Mutations in a nanobody designed against a ribonuclease P protein

The target is the ribonuclease P protein component from Alphaproteobacteria: MLTTLRQRREFLRLASQGRKVAMPGLVLQAAPTLAQKKTGLQPSGQHNTPQQNAPQIRVGFTASKKVGNAVARNRAKRRLRALAADIIGRHGQKGTDYVLIARAQTNERKLADLQKDLCMALSKLSLWRDE

The starting nanobody, numbered sequentially along its chain, is: QVQLVESGGALVQPGGSLRLSCAASGFTGPINFMRWYRQAPGKEREWVAGMNVLIGRISYEDSVKGRFTISRDDARNTVYLQMNSLKPEDTAVYYCNVHARRDYWGQGTQVTVSS

Co-folded model of the target and the binder:
Amino acid sequence: MLTTLRQRREFLRLASQGRKVAMPGLVLQAAPTLAQKKTGLQPSGQHNTPQQNAPQIRVGFTASKKVGNAVARNRAKRRLRALAADIIGRHGQKGTDYVLIARAQTNERKLADLQKDLCMALSKLSLWRDE
Amino acid sequence: QVQLVESGGALVQPGGSLRLSCAASGFTGPINFMRWYRQAPGKEREWVAGMNVLIGRISYEDSVKGRFTISRDDARNTVYLQMNSLKPEDTAVYYCNVHARRDYWGQGTQVTVSS
């Protein structure tokens, strides 16, 4: 269910078209997942239409330049991946793409405070799912 | 060692009330979520009520709204489920779930609502 956004185009889409909220330890961007387009060989007797058949959650991770060097940015993204798996995977609205952006404070902020940041961000965007 | 102990399950008549308790111990880090689930015979376990401790959010499954109340005793690290206006459909084993980096489950307490 939870998959990783990797394509630069998807990060640009969320940055330009998504809703966002900044918290002390992270920025959350979100937008509805677009229907996937399929290219290549002709599908067998049924159309492989570019639409969402099952709700899923996709999450991208990036770091602002203020986080520091590559080692610092990779550490911050690793912390955000664990956070997303723990919270967004279970409580994030399905059928939605998310981007978590590390900030200057991400690496210094306690895990509990980052967890609160993400829960609050999901709540502020009305993306918190109870179960 | 993490331990969750549910108590308070009983046999009650329809329309009766029960209060379930879940005592949590052995947690060394912050508790994020506290929840109640239930599992009726032959059914899958279903979420009943939850508390997001981090932001103070409380929520309920639709069929129990207005009848059940989740609450917490911060001093005793205990979560409660007050169940009022009980119906035969509420018969189930009730489980406490606590999330703190991972999910922890209690062993369950039986609630039976029958004449």

All structures and binding outcomes described here are computed rather than measured.

Round 1 mutates proline 30 to threonine, asparagine 52 to tyrosine and arginine 101 to tyrosine. Asn52 rests against target Trp128, while Pro30 grazes target Ala112 and Arg101 grazes target Asp86 and Leu111. Predicted binding after these mutations is greatly improved, and the variant becomes the template for further mutation. Tyr52 contacts target His91, Trp128 and Asp130 and hydrogen-bonds to the Asp130 backbone. Tyr101 lies against target Asp86 and Leu111, its backbone bonding to Asp86, while Thr30 makes no lasting contact. The aromatic rings may cover the surface better, although no single mutation can be credited.

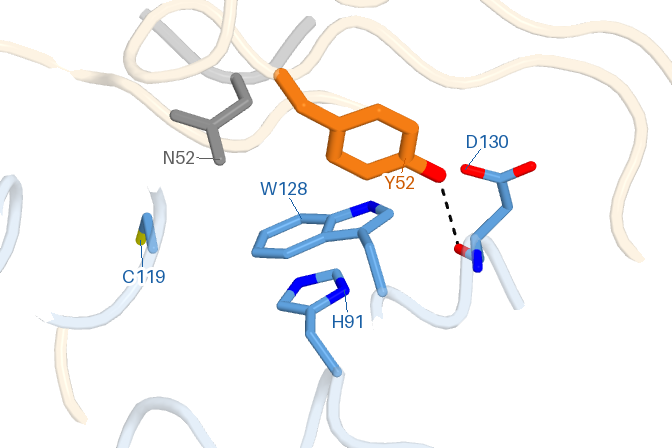
Asparagine 52 to tyrosine, with the old side chain gray, the new one orange, and target His91, Cys119, Trp128 and Asp130 blue. Only one of the repeated predictions is pictured each time, with dashes for its possible hydrogen bonds; the text counts only contacts that most of the models share.

Round 2 changes serine 59 to glutamate and asparagine 97 to aspartate. Ser59 hydrogen-bonds to target Asp130, and Asn97 brushes target Arg90. With these mutations, affinity is expected to decrease sharply, so the template stays. No reliable complex emerges, but Glu59 plausibly repels the carboxylate that serine bonded to.

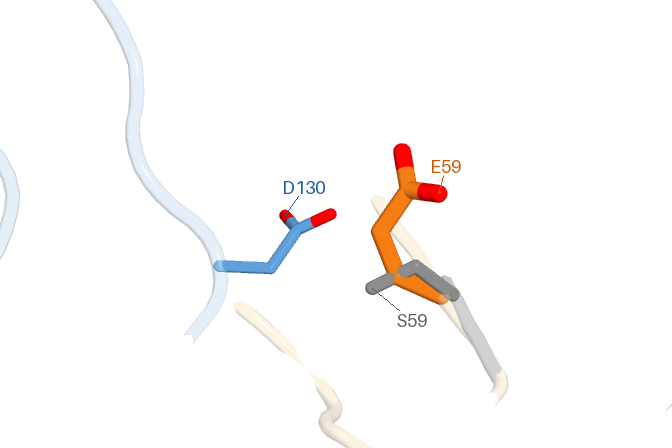
Serine 59 to glutamate, overlaid on the earlier pose beside target Asp130.

Round 3 changes serine 59 to histidine, histidine 99 to asparagine and tyrosine 101 to serine. On the target, Ser59 bonds to Asp130, His99 bonds to Asp86 and touches Arg90, and Tyr101 covers Asp86 and Leu111. The resulting nanobody is predicted to be a much looser binder than the template and is dropped. Its placement is uncertain, though disturbing bonds to both aspartates may be costly.

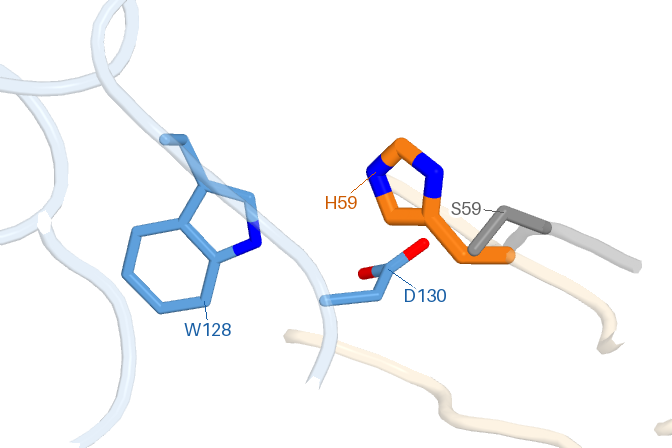
Serine 59 to histidine, with target Trp128 and Asp130.

Round 4 mutates isoleucine 55 to leucine and alanine 100 to arginine. Ile55 sits against target Cys119, Met120, Ser123 and Trp128, and Ala100 skims target Asp86. Relative to the template, the pair seems in the prediction to strongly disfavor complex formation, and it is discarded. No dependable structure results. The largely nonpolar patch may prefer isoleucine's shape, or arginine may be too bulky.

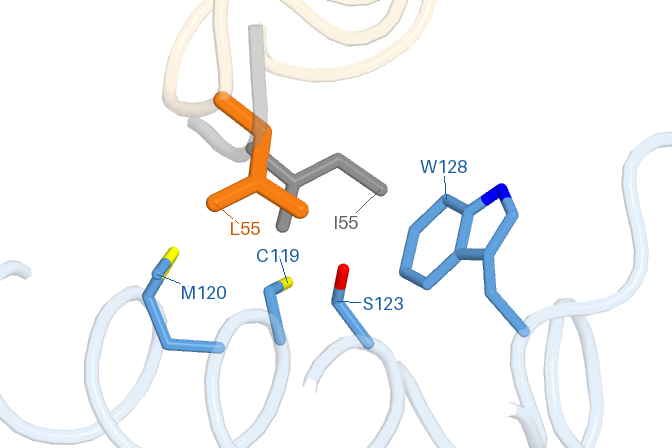
Isoleucine 55 to leucine, overlaid on the earlier pose with target Cys119, Met120, Ser123 and Trp128.

Round 5 changes tyrosine 101 to glycine and arginine 102 to serine. Tyr101 contacts target Asp86 and Leu111, whereas Arg102 has no stable partner. When these mutations enter the binder, computed affinity falls steeply, and the template stands. The Gly101 backbone and binder Asn32 now bond to target Gln115, while binder His99 loses its bond to the target's Asp86 backbone. The contacts do not reveal which mutation is responsible.

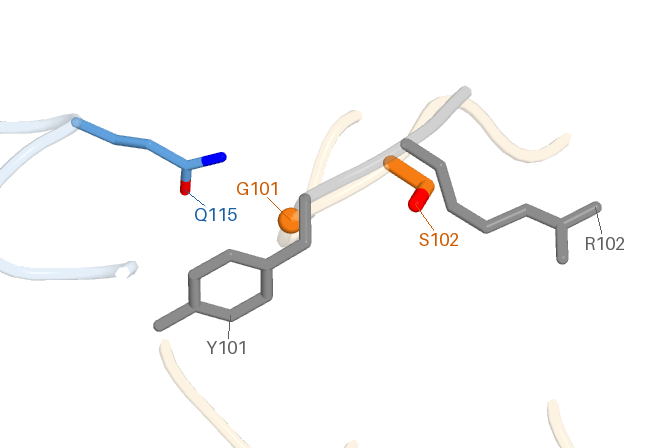
Tyrosine 101 to glycine and arginine 102 to serine near target Gln115, with the old binder overlaid on the new pose.

Round 6 mutates phenylalanine 33 to alanine and glycine 56 to aspartate. Phe33 touches target Ile87, Gln115, Cys119 and Trp128, and Gly56 has no persistent contact. The sequence containing both is predicted to bind more tightly and becomes the template. Ala33 only grazes target His91, and Asp56 finds no partner. However, binder Arg35 gains a hydrogen bond to the target's Asp130 backbone, and binder Tyr101 gains one to target Gln115. Removing the ring may let neighboring residues settle, though Asp56 could also contribute.

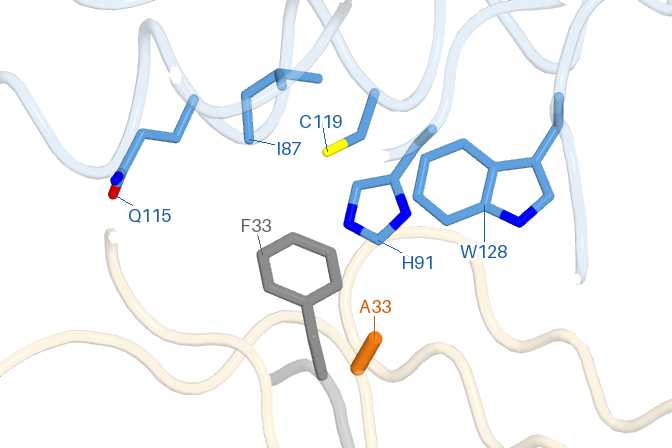
Phenylalanine 33 to alanine, with target Ile87, His91, Gln115, Cys119 and Trp128.

Round 7 changes tyrosine 52 to methionine and histidine 99 to aspartate. Tyr52 engages target Trp128 and Asp130, and His99 engages target Asp86, Arg90 and His91. Modelled binding afterward is greatly reduced, leaving the template in place. The complex is poorly defined, but methionine lacks tyrosine's hydrogen-bonding hydroxyl, and Asp99 may repel target Asp86.

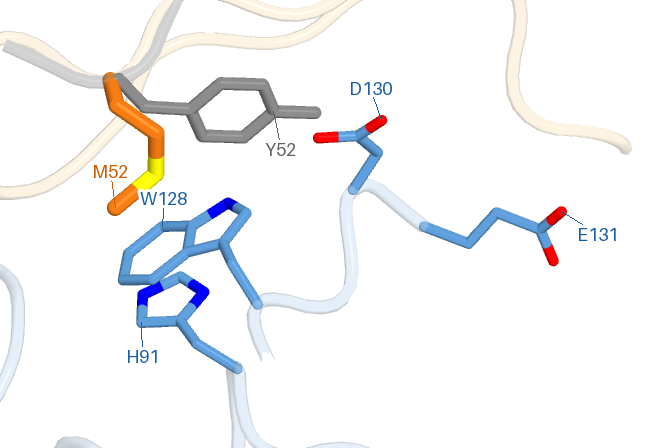
Tyrosine 52 to methionine, overlaid on the earlier pose with target His91, Trp128, Asp130 and Glu131.

Round 8 mutates arginine 35 to asparagine, isoleucine 55 to valine and asparagine 97 to threonine. Arg35 bonds to target His91 and Asp130 and touches Glu131, Ile55 occupies the nonpolar patch, and Asn97 brushes target Arg90. With this combination, affinity is expected to drop substantially, and the template is kept. No trustworthy arrangement is found; the shorter side chains at 35 and 55 may fall short of their partners.

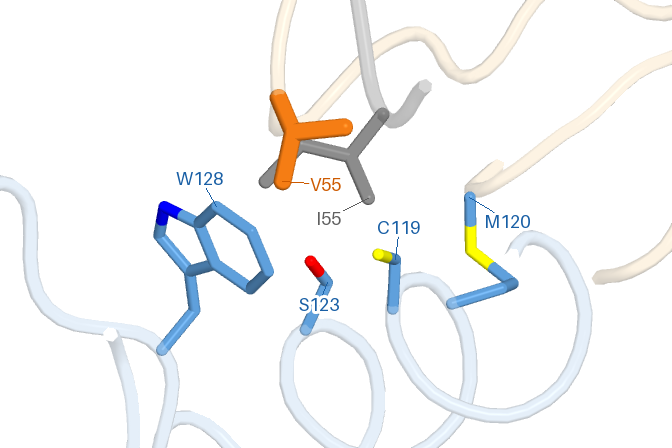
Isoleucine 55 to valine, with target Cys119, Met120, Ser123 and Trp128.

Round 9 changes isoleucine 55 to valine and aspartate 103 to tyrosine. Ile55 covers the patch that includes target Met120, and Asp103 forms a salt bridge with target Arg90. The result is a far looser predicted binder than the template and is set aside. Val55 loses Met120, while Tyr103 touches and hydrogen-bonds to target Asp86 and Arg90. These contacts, even with a new salt bridge from binder Arg35 to target Glu131, apparently cannot offset the lost charge pair and packing.

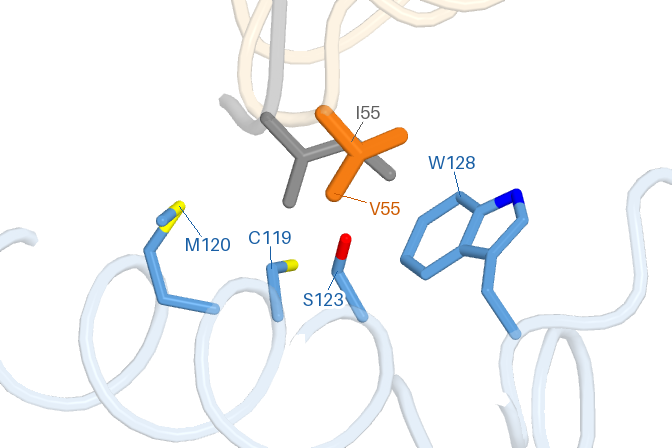
Isoleucine 55 to valine, beside target Cys119, Met120, Ser123 and Trp128.

Round 10 mutates asparagine 32 to threonine, histidine 99 to arginine and tyrosine 101 to glycine. Asn32 bonds to target His91, His99 meets target Asp86, Arg90 and His91, and Tyr101 meets target Asp86, Leu111 and Gln115. Relative to the template, the set is computed to heavily disfavor complex formation and is not retained. Thr32 merely skims target Gln115, and Gly101 has no lasting contact. Arg99 forms a salt bridge with target Asp86 but lies near target Arg90, where repulsion may outweigh that gain.

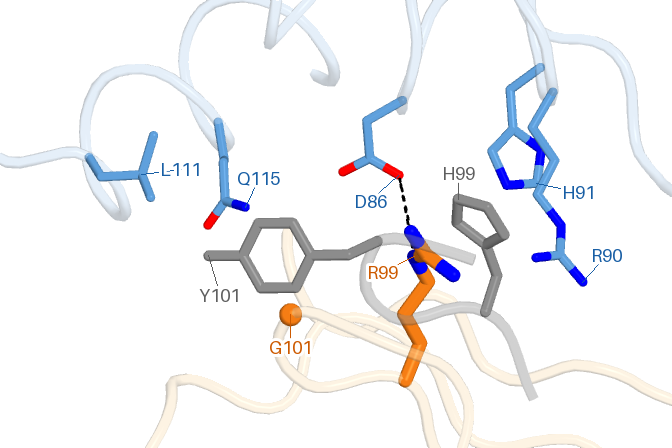
Histidine 99 to arginine and tyrosine 101 to glycine, with target Asp86, Arg90, His91, Leu111 and Gln115.

Round 11 changes isoleucine 55 to leucine, arginine 57 to isoleucine and tyrosine 101 to valine. Ile55 fills the nonpolar patch, Arg57 pairs with target Asp130, and Tyr101 reaches target Asp86, Leu111 and Gln115. When these are introduced, predicted affinity falls markedly, so the template remains. The binding geometry is unresolved, but losing the salt bridge while reshaping position 55 is a plausible cause.

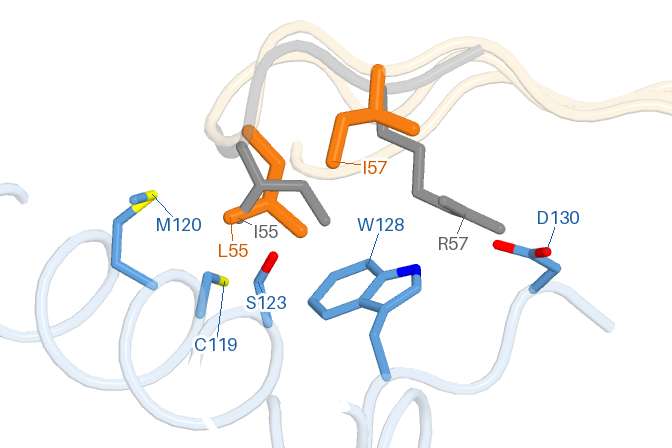
Isoleucine 55 to leucine and arginine 57 to isoleucine, overlaid on the earlier pose with target Cys119, Met120, Ser123, Trp128 and Asp130.

Round 12 mutates serine 59 to isoleucine, tyrosine 101 to asparagine and aspartate 103 to tyrosine. Their target partners include Asp130, Asp86 and Arg90, respectively. The sequence containing them is predicted to bind much more loosely and is dropped. It cannot be placed reliably, perhaps because both the serine hydroxyl and the aspartate charge are gone.

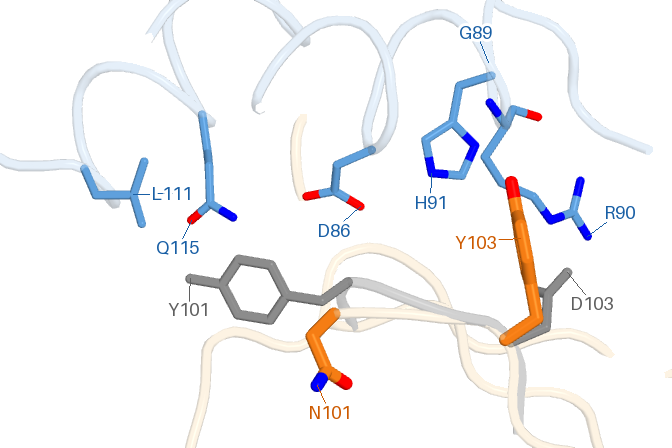
Aspartate 103 to tyrosine and tyrosine 101 to asparagine, overlaid on the earlier pose with target Asp86, Gly89, Arg90, His91, Leu111 and Gln115.

Round 13 changes tyrosine 52 to phenylalanine and isoleucine 55 to leucine. Both original residues touch target Trp128, and Tyr52 bonds to the target's Asp130 backbone. Computed binding after the exchange is severely reduced, and the template is unchanged. New contacts cannot be assigned, but the tyrosine hydroxyl, isoleucine's branching, or both appear to matter.

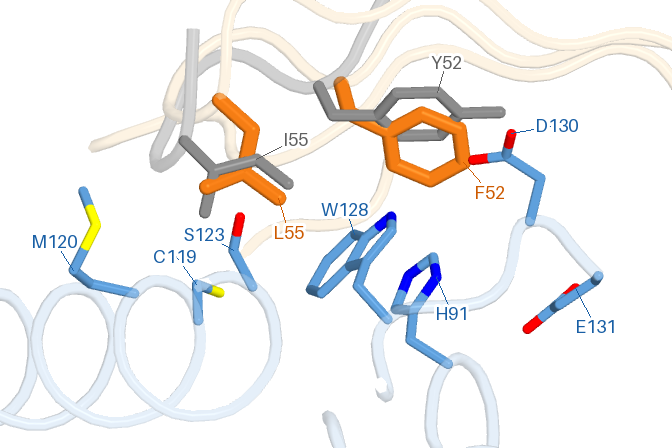
Tyrosine 52 to phenylalanine and isoleucine 55 to leucine, with target His91, Cys119, Met120, Ser123, Trp128, Asp130 and Glu131.

Round 14 mutates asparagine 32 to threonine and tyrosine 101 to glycine. Asn32 bonds to target His91, and Tyr101 contacts target Asp86, Leu111 and Gln115. With this pair, affinity is expected to increase, and the variant becomes the template. Thr32 keeps the hydrogen bond and adds packing against target His91 and Cys119, perhaps through its methyl group. Gly101 only brushes target Asp86, while binder Arg35 gains a bond to the target's Arg129 backbone. Round 10 differs only by Arg99, which ties that round's loss to the arginine.

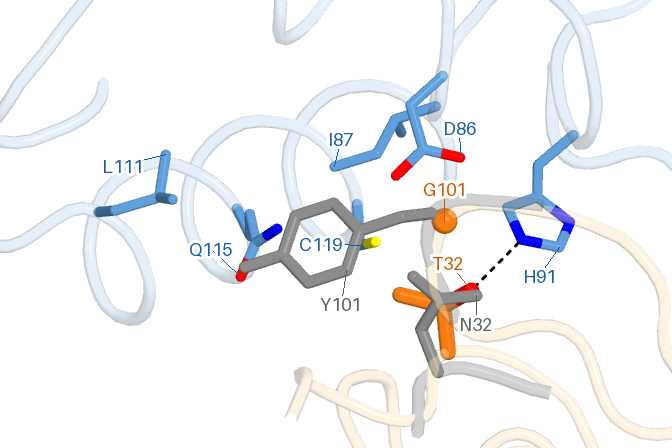
Asparagine 32 to threonine and tyrosine 101 to glycine, with target Asp86, Ile87, His91, Leu111, Gln115 and Cys119.

Round 15 changes arginine 35 to tyrosine and aspartate 103 to tryptophan. Arg35 bonds to target His91 and the backbone of target Arg129 and Asp130, while Asp103 pairs with target Arg90. Relative to the template, these mutations are predicted to strongly disfavor complex formation and are discarded. No credible complex emerges, possibly because the aromatic side chains cannot reproduce those polar interactions.

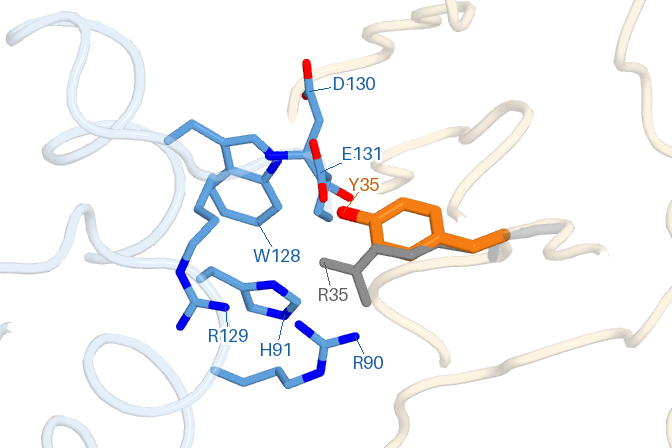
Arginine 35 to tyrosine, overlaid on the earlier pose with target Arg90, His91, Trp128, Arg129, Asp130 and Glu131.

The best design comes from round 14 and carries Thr30, Thr32, Ala33, Tyr52, Asp56 and Gly101. It has a confidently modelled interface and is predicted to bind far better than the starting nanobody.

Its sequence is: QVQLVESGGALVQPGGSLRLSCAASGFTGTITAMRWYRQAPGKEREWVAGMYVLIDRISYEDSVKGRFTISRDDARNTVYLQMNSLKPEDTAVYYCNVHAGRDYWGQGTQVTVSS

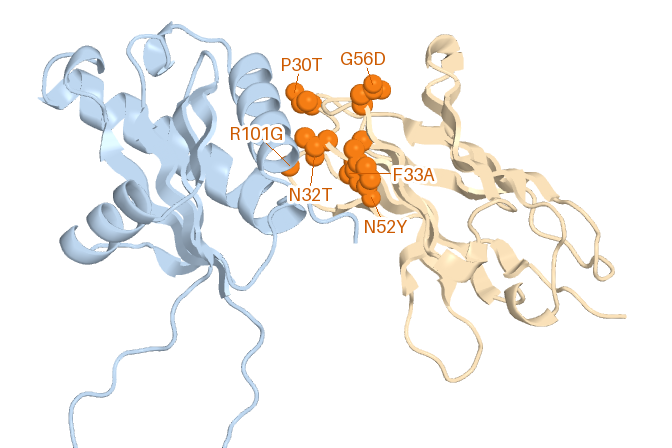
The final complex, with the target pale blue, the binder pale orange and side chains that differ from the start as orange spheres.

The predictions favor a binder that holds the target's Trp128 to Glu131 loop through a long hydrogen-bond donor (Arg35), aromatic rings (Trp47 and Tyr52), a positive charge (Arg57) and a small hydroxyl (Ser59). Along the target's helices, they favor nonpolar Ile55 against target Cys119 and Ser123, Thr32 against target His91, His99 between target Asp86 and Arg90, and acidic Asp103 opposite Arg90. Binder Thr30 and Tyr37 add hydrogen bonds to target Gln115 and Arg90, respectively. Binder positions 33 and 101 can be small, although the outcome with Gly101 depends on the accompanying mutations. The clearest choice to avoid is arginine at 99. Replacing Arg35, Tyr52, Ile55, Arg57, Ser59 or Asp103 also looks unfavorable, even with close analogues at 52 and 55, though that evidence comes only from combined mutations.